# Tuning a nanobody against a Clostridium thioesterase-like protein

The starting design is a 112-residue nanobody that sits against the β-strands of its target, a fluoroacetyl-CoA-specific thioesterase-like domain-containing protein from Clostridium. None of these binders was made or tested; both structures and binding effects are predictions.

Target sequence: MDFNALFKIGETLVNEYIVKSEDTADFIGNKGVTTLSTPSMIRFIEDTANHIVVDNMPQNYRSVGTKINVEHINPTSINTKVTVKATLVAIEGRKLSYTVEAFNEKCKIGFGIYEQHIINLGNFLSKD

Starting nanobody: EVQLVESGGGLVQAGGSLRLSCVASGITISDDTLAWYRQPPGNERDWVATIIGSITLYADSVKGRFTVSRDNAKNTLYLQMNSLEPEDTATYYCWDVDDDIWGQGTLVTVSS

Residues are numbered sequentially along each chain, not by an antibody scheme. The nanobody's CDR2 lies over the target's F111 and I113, CDR3 covers T87 and V89, and CDR1 reaches T99. The framework takes part too: Y37 hydrogen-bonds to the backbone of target V89, W47 rests on A90 and E92, and D60 forms a salt bridge with K95.

Each variant is built on the best design so far, the parent sequence, and compared with it. Substitutions are always in the binder.

## 1. T50L

T50, in CDR2, only grazes the target's V89 and T99. Adding T50L to the binder should make binding much weaker, and no reliable pose emerges. Leucine may be too bulky for this spot.

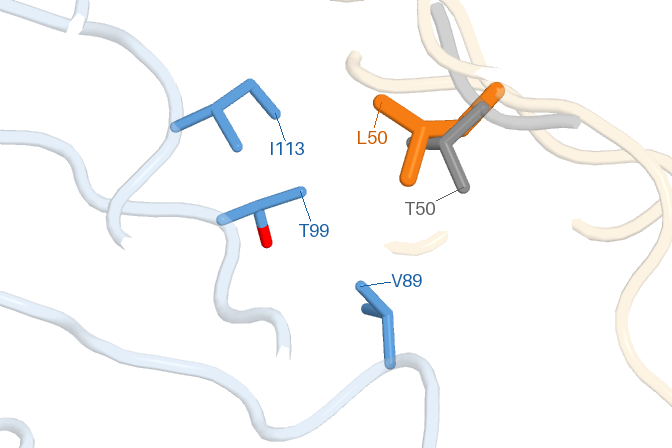
T50L beside target V89, T99 and I113, with the old side chain gray, the new one orange and target residues blue. In every panel, a dashed line is a polar contact in that particular model; a bond that most other predictions lack is treated as absent in the text.

## 2. D98T

D98, in CDR3, forms a salt bridge with target K85 but also lies near the like-charged E101. Following D98T, the modelled complex is far less stable, with no dependable pose. Losing the salt bridge may matter in this sequence, though no contacts are available to confirm that.

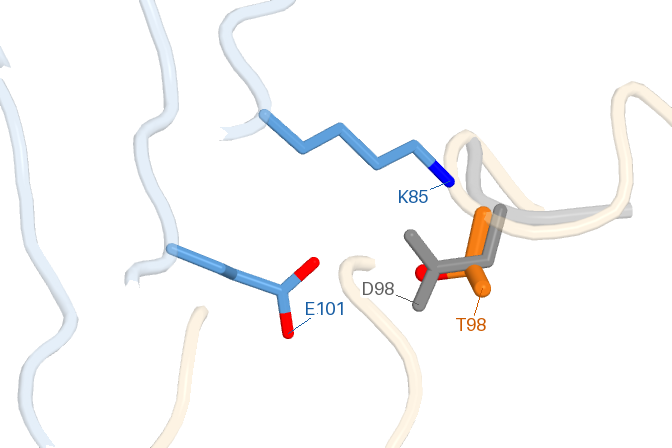
D98T with target K85 and E101.

## 3. L57A and D99N

L57, in CDR2, packs against target I113, while D99 in CDR3 makes no lasting contact. The pair is expected to leave binding about as is. Alanine still reaches I113, so a long side chain seems unnecessary here. Binder I55 gains target V70 while I52 loses T99. The parent stays.

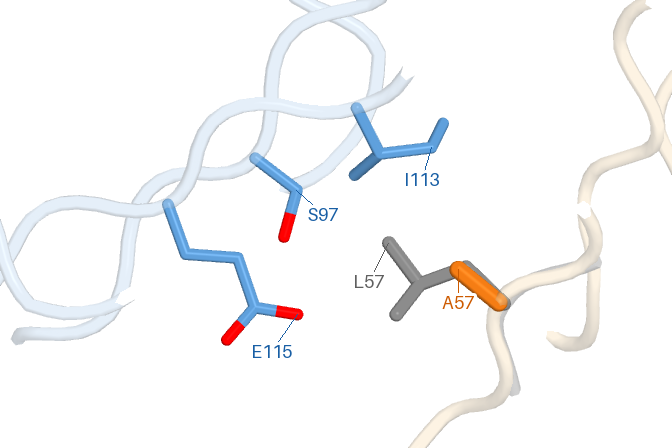
L57A with target S97, I113 and E115.

## 4. T33R, I52L and L57F

T33 rests on target T99, I52 on T99 and the F111–I113 stretch, and L57 on I113. The predicted effect on affinity is strongly detrimental, and the binder finds no convincing placement. Arginine and phenylalanine add bulk while leucine changes shape, so no single cause can be picked out.

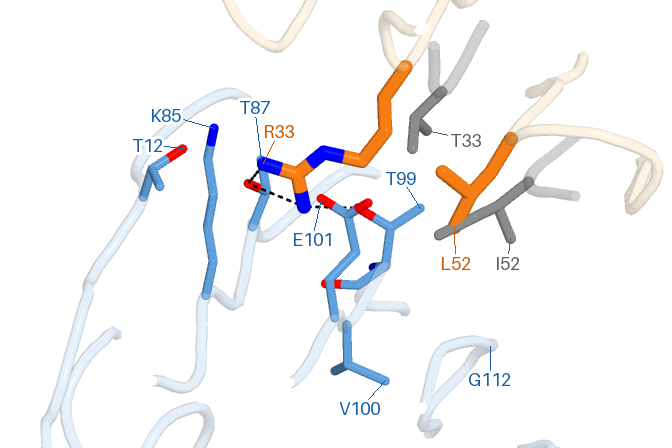
I52L and T33R with target residues including T99, E101 and G112.

## 5. I52M

Binder I52 spans the target's T99, F111, G112 and I113. Carrying I52M, the binder forms a predicted interaction far weaker than the parent's. Methionine trades I113 for E101, while binder S54 loses its hydrogen bond to target E71 and I55 leaves N69. The flexible chain may seat CDR2 less well.

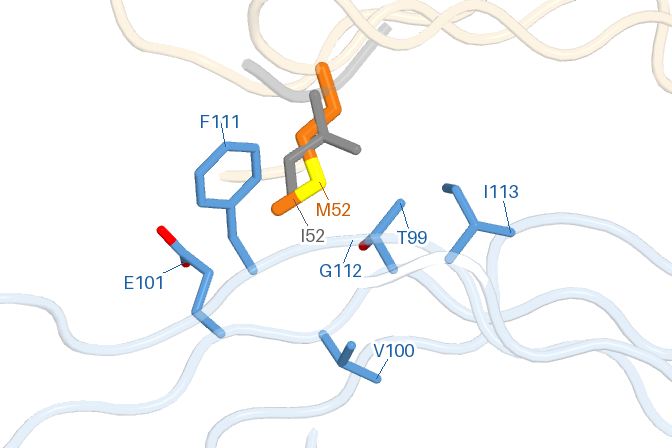
I52M with target T99–E101 and F111–I113.

## 6. T28D, T33A and D98T

T28, in CDR1, has no steady contact, T33 touches target T99, and D98 sits between K85 and E101. Adding all three substitutions should make binding tighter, and this variant becomes the parent.

D28 stays free of the target and A33 keeps T99. T98 hydrogen-bonds to E101 and makes a backbone hydrogen bond with K85. Binder D31 gains a backbone hydrogen bond with target K108 and L57 reaches E115, although the I52–T99 and S54–E71 contacts go. Relieving repulsion near E101 plausibly helps, but D98T alone fared badly, so the gain appears to depend on the accompanying substitutions.

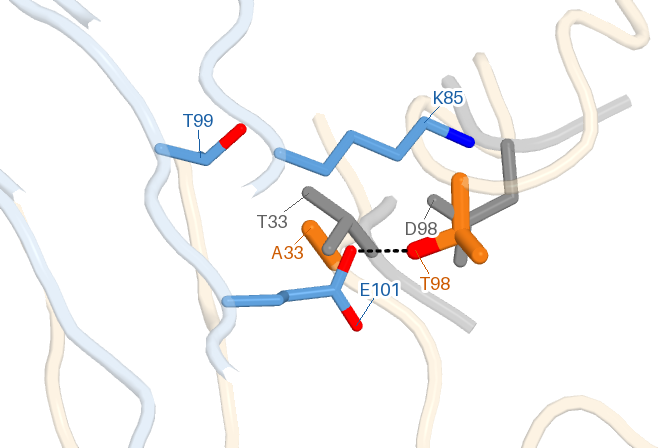
D98T and T33A with target K85, T99 and E101.

## 7. V97Q

V97, in CDR3, packs against the target's T87 and V89. Following V97Q, the complex is predicted to be much less stable. Glutamine hydrogen-bonds to T87 and T99 but leaves V89, and binder A33, L57 and W95 each lose a contact. New hydrogen bonds apparently cannot repay the loss of a compact, nonpolar fit.

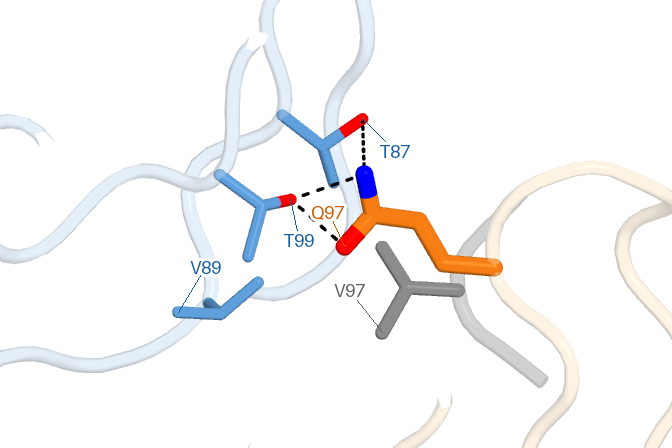
V97Q with target T87, V89 and T99.

## 8. D100N

D100, in CDR3, has no persistent contact with the target. D100N is expected to leave binding essentially as is. Asparagine makes no contact either, which probably explains why removing the charge matters so little. The parent is kept.

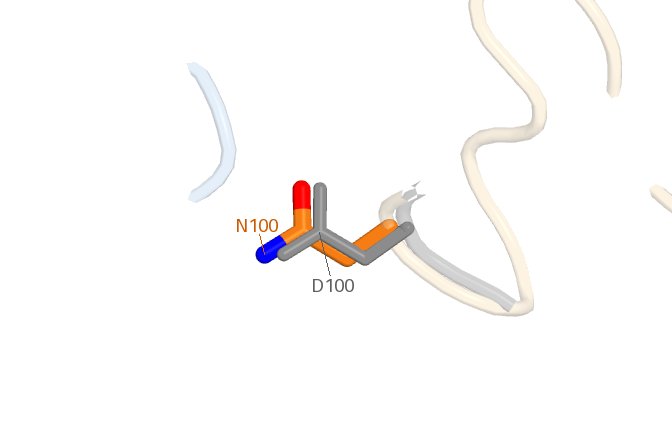
D100N, with no target residue close enough to be drawn.

## 9. D31Y and T98S

D31 makes a backbone hydrogen bond with target K108, and T98 bonds with K85 and E101. No appreciable effect on affinity is expected, and the parent is unchanged. All these bonds survive, as one might anticipate: backbone bonds can tolerate a new side chain, and serine retains threonine's hydroxyl. Binder K63 now lies near the like-charged target K95.

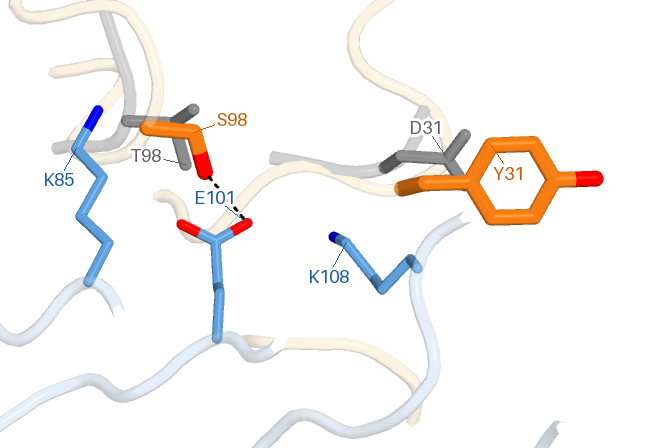
T98S and D31Y with target K85, E101 and K108.

## 10. T50L and G53F

In CDR2, T50 brushes the target's V89, T99 and I113, and G53 brushes F111. Carrying both substitutions, the binder is predicted to interact far more weakly than the parent. L50 packs against V89 and I113 and F53 against F111, while L57 loses E115. Extra contact need not mean a better fit, and T50L's earlier result makes leucine a suspect.

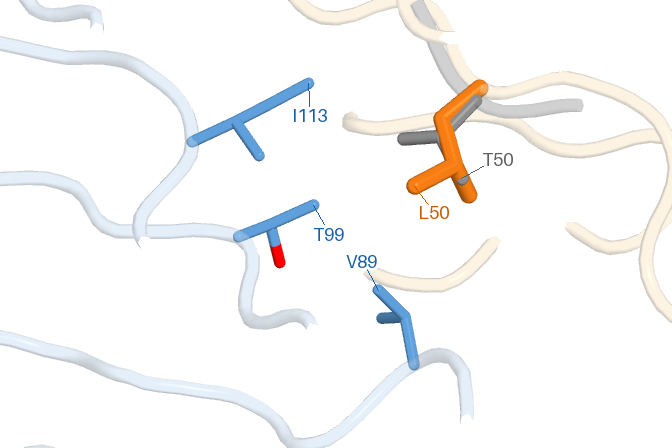
T50L with target V89, T99 and I113.

## 11. I55F and V97D

I55, in CDR2, lies on target N69, F111 and I113, and V97 on T87 and V89. Adding this pair should make binding much weaker; no trustworthy pose is found. A charge against the nonpolar V89 is a plausible cost, but the larger ring at position 55 could also interfere.

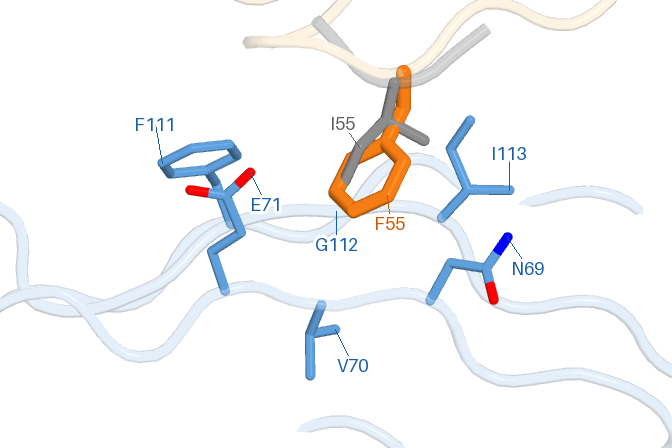
I55F with target N69–E71 and F111–I113.

## 12. I52L

In this parent, I52 packs against target E101, F111, G112 and I113. Following I52L, the computed complex is far less stable. Leucine touches T99 and, of the former partners, only F111. The two residues are isomers, so shape seems to matter more here than hydrophobicity alone.

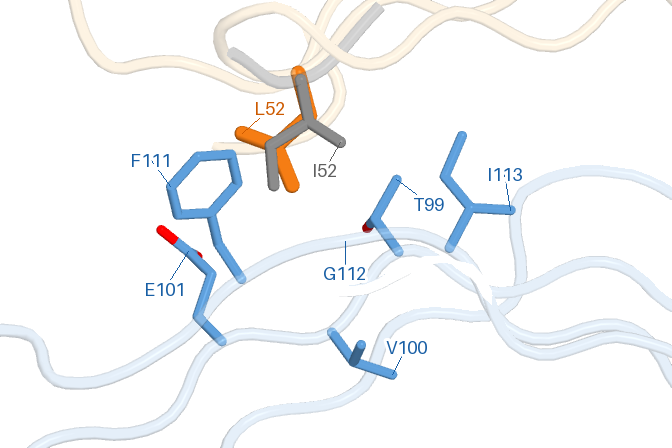
I52L with target T99–E101 and F111–I113.

## 13. A33G, L57F and T98E

A33 touches target T99, L57 touches I113 and E115, and T98 bonds with K85 and E101. The trio is expected to weaken binding greatly, and its placement is unresolved. Glycine removes a packing group, phenylalanine adds bulk, and glutamate returns a negative charge near E101; any could contribute.

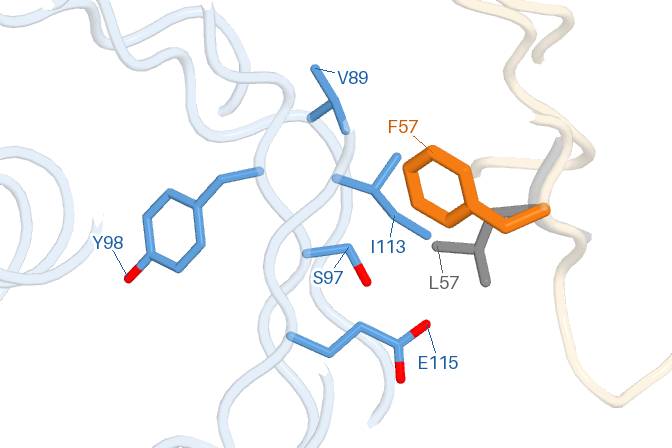
L57F with target residues including S97, I113 and E115.

## 14. L57V and V97I

L57 contacts the target's I113 and E115, while V97 contacts T87 and V89. The predicted effect on affinity is severely detrimental. I97 keeps both partners, V57 keeps only I113, and binder I55 loses I113 as S54 regains E71. These modest shifts do not explain so large a drop.

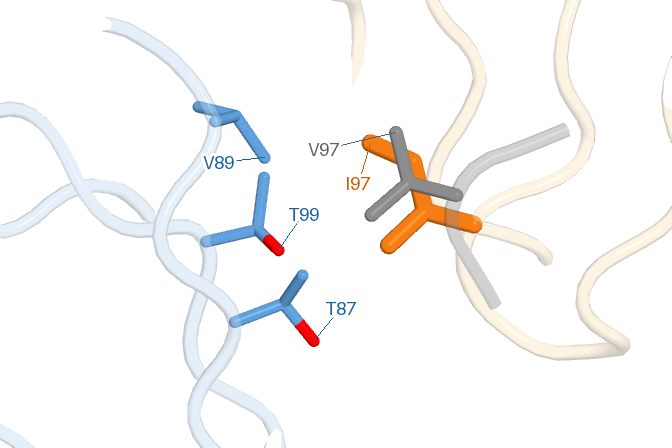
V97I with target T87, V89 and T99.

## 15. L57A and D100N

L57 again starts on target I113 and E115, and D100 has no steady partner. Carrying L57A and D100N, the binder forms a stronger predicted interaction than the parent, and both are carried forward.

A57 keeps I113, binder T50 now packs there too, and I55 gains V70. Binder Y37 loses target I9, and K63 approaches K95. Since D100N alone was neutral on this parent, alanine is the likelier contributor, perhaps by letting CDR2 settle closer. It brought no gain alongside D99N earlier, so context seems to matter.

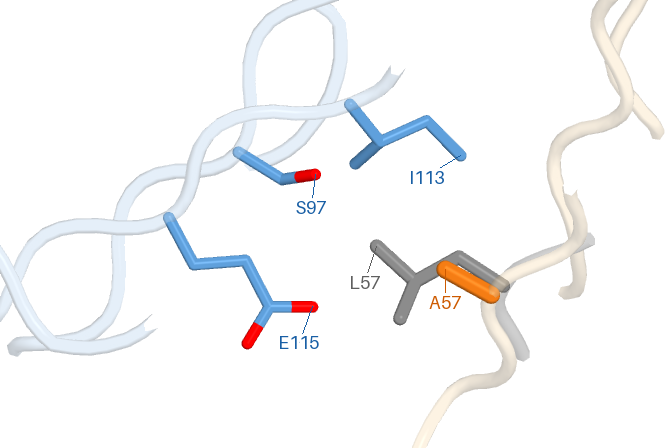
L57A with target S97, I113 and E115.

## 16. Y58G

Y58, in CDR2, makes only glancing contact with target K95. Adding Y58G should make binding weaker. Glycine has no steady contact, and binder K63 is no longer close to K95. So little contact is lost that tyrosine's role may be to support the binder's own structure.

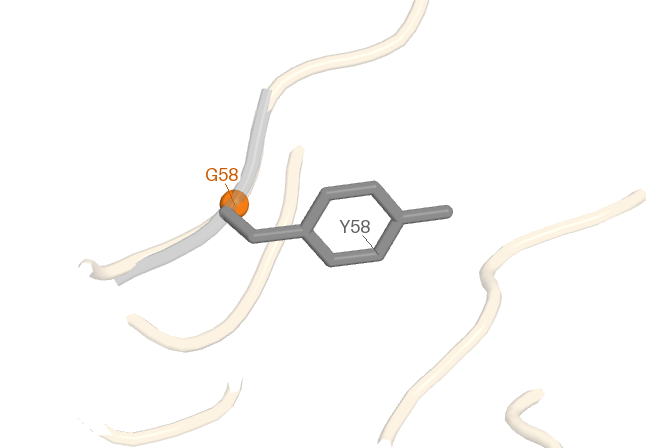
Y58G, with no target residue near enough to be drawn.

## 17. V97H and T98E

V97 sits on target T87 and V89, and T98 now has just its backbone hydrogen bond with K85. Following these substitutions, the complex is predicted to be much less stable and lacks a well-defined pose. Histidine may fit valine's site poorly, and glutamate may repel target E101; the effects cannot be separated.

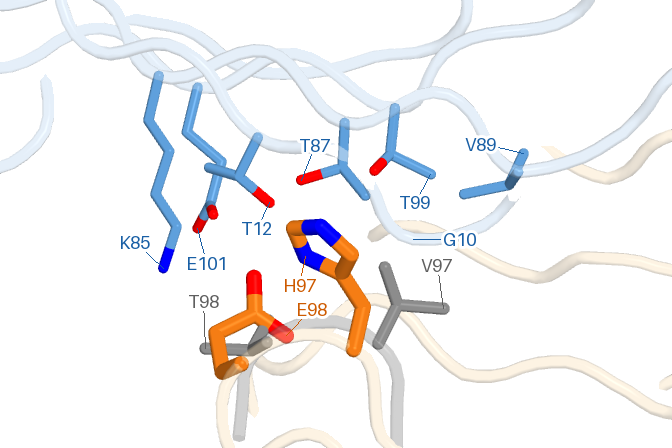
V97H and T98E laid onto the parent's pose, with target residues including K85, T87, V89 and E101.

## 18. I52G, T56S and Y58Q

I52 covers target E101 and F111–I113, while T56 skims I113 and Y58 skims K95. Together, the substitutions are expected to weaken binding sharply. G52 merely grazes F111, S56 still skims I113, and Q58 has no steady contact. Emptying position 52 is the most obvious cost, though it is not tested alone.

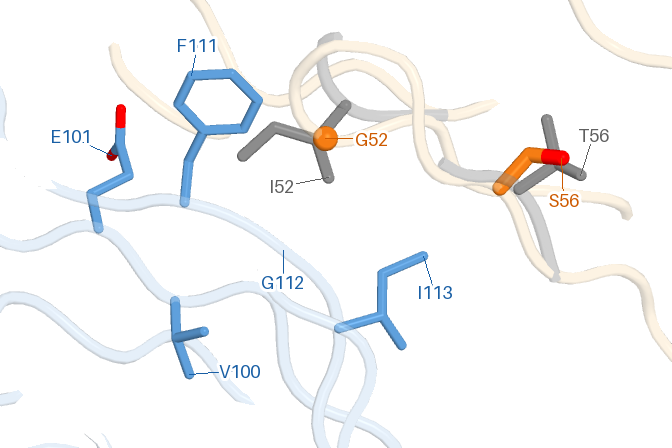
I52G and T56S with target V100, E101 and F111–I113.

## 19. I52Y

I52 packs against the target's E101, F111, G112 and I113. The predicted effect of I52Y on affinity is beneficial, and the substitution is kept. Tyrosine packs against E101, F111 and G112 and hydrogen-bonds to E101 and K108, although binder T98 loses its bond with K85. A rigid ring with a polar tip seems to suit this partly charged patch in a way that methionine and leucine do not.

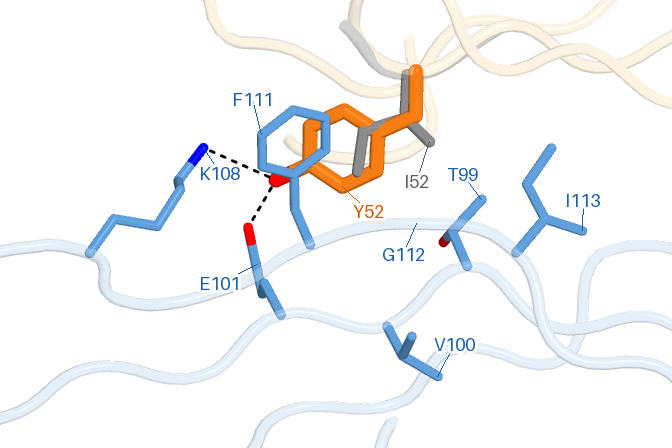
I52Y with target residues including E101, K108, F111 and G112.

## What this target wants from a binder

The best design is variant 19, which carries T28D, T33A, I52Y, L57A, D98T and D100N. It is predicted to bind far better than the start, with a confidently modelled interface.

Final nanobody: EVQLVESGGGLVQAGGSLRLSCVASGIDISDDALAWYRQPPGNERDWVATIYGSITAYADSVKGRFTVSRDNAKNTLYLQMNSLEPEDTATYYCWDVTDNIWGQGTLVTVSS

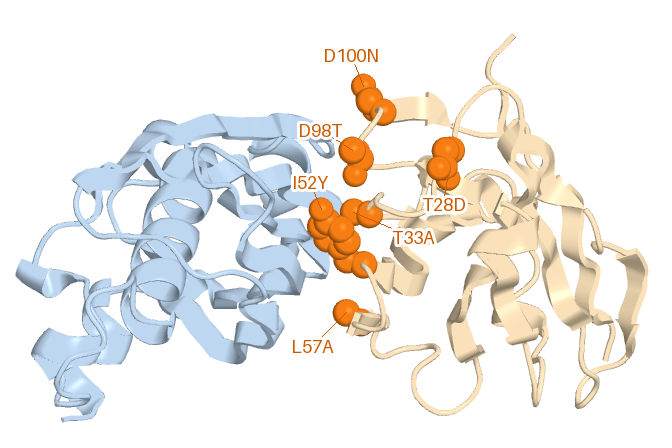
The final complex, with the target pale blue, the binder pale orange and side chains that differ from the start as orange spheres.

In CDR2, the predictions favor tyrosine at binder position 52, where it covers target F111 and G112 and bonds with E101 and K108. Around target I113 they favor modest side chains: T50, I55 and A57. In CDR1, a small residue at 33 suffices against target T99.

In CDR3, they favor valine at 97 against target T87 and V89, beside W95 on I9, G10 and V89. Threonine or serine is accommodated at 98, though threonine's value depends on the surrounding sequence. W95 and the framework contacts from Y37, W47 and D60 persist in the final design but were never varied.

The predictions argue against leucine at 50, methionine or leucine at 52, glutamine at 97 and glycine at 58. Phenylalanine at 57, glutamate at 98 and other replacements at 97 also look unpromising, though they appear only in combinations. Overall, the models favor a close fit to these strands over added bulk or hydrogen bonds gained at the expense of packing.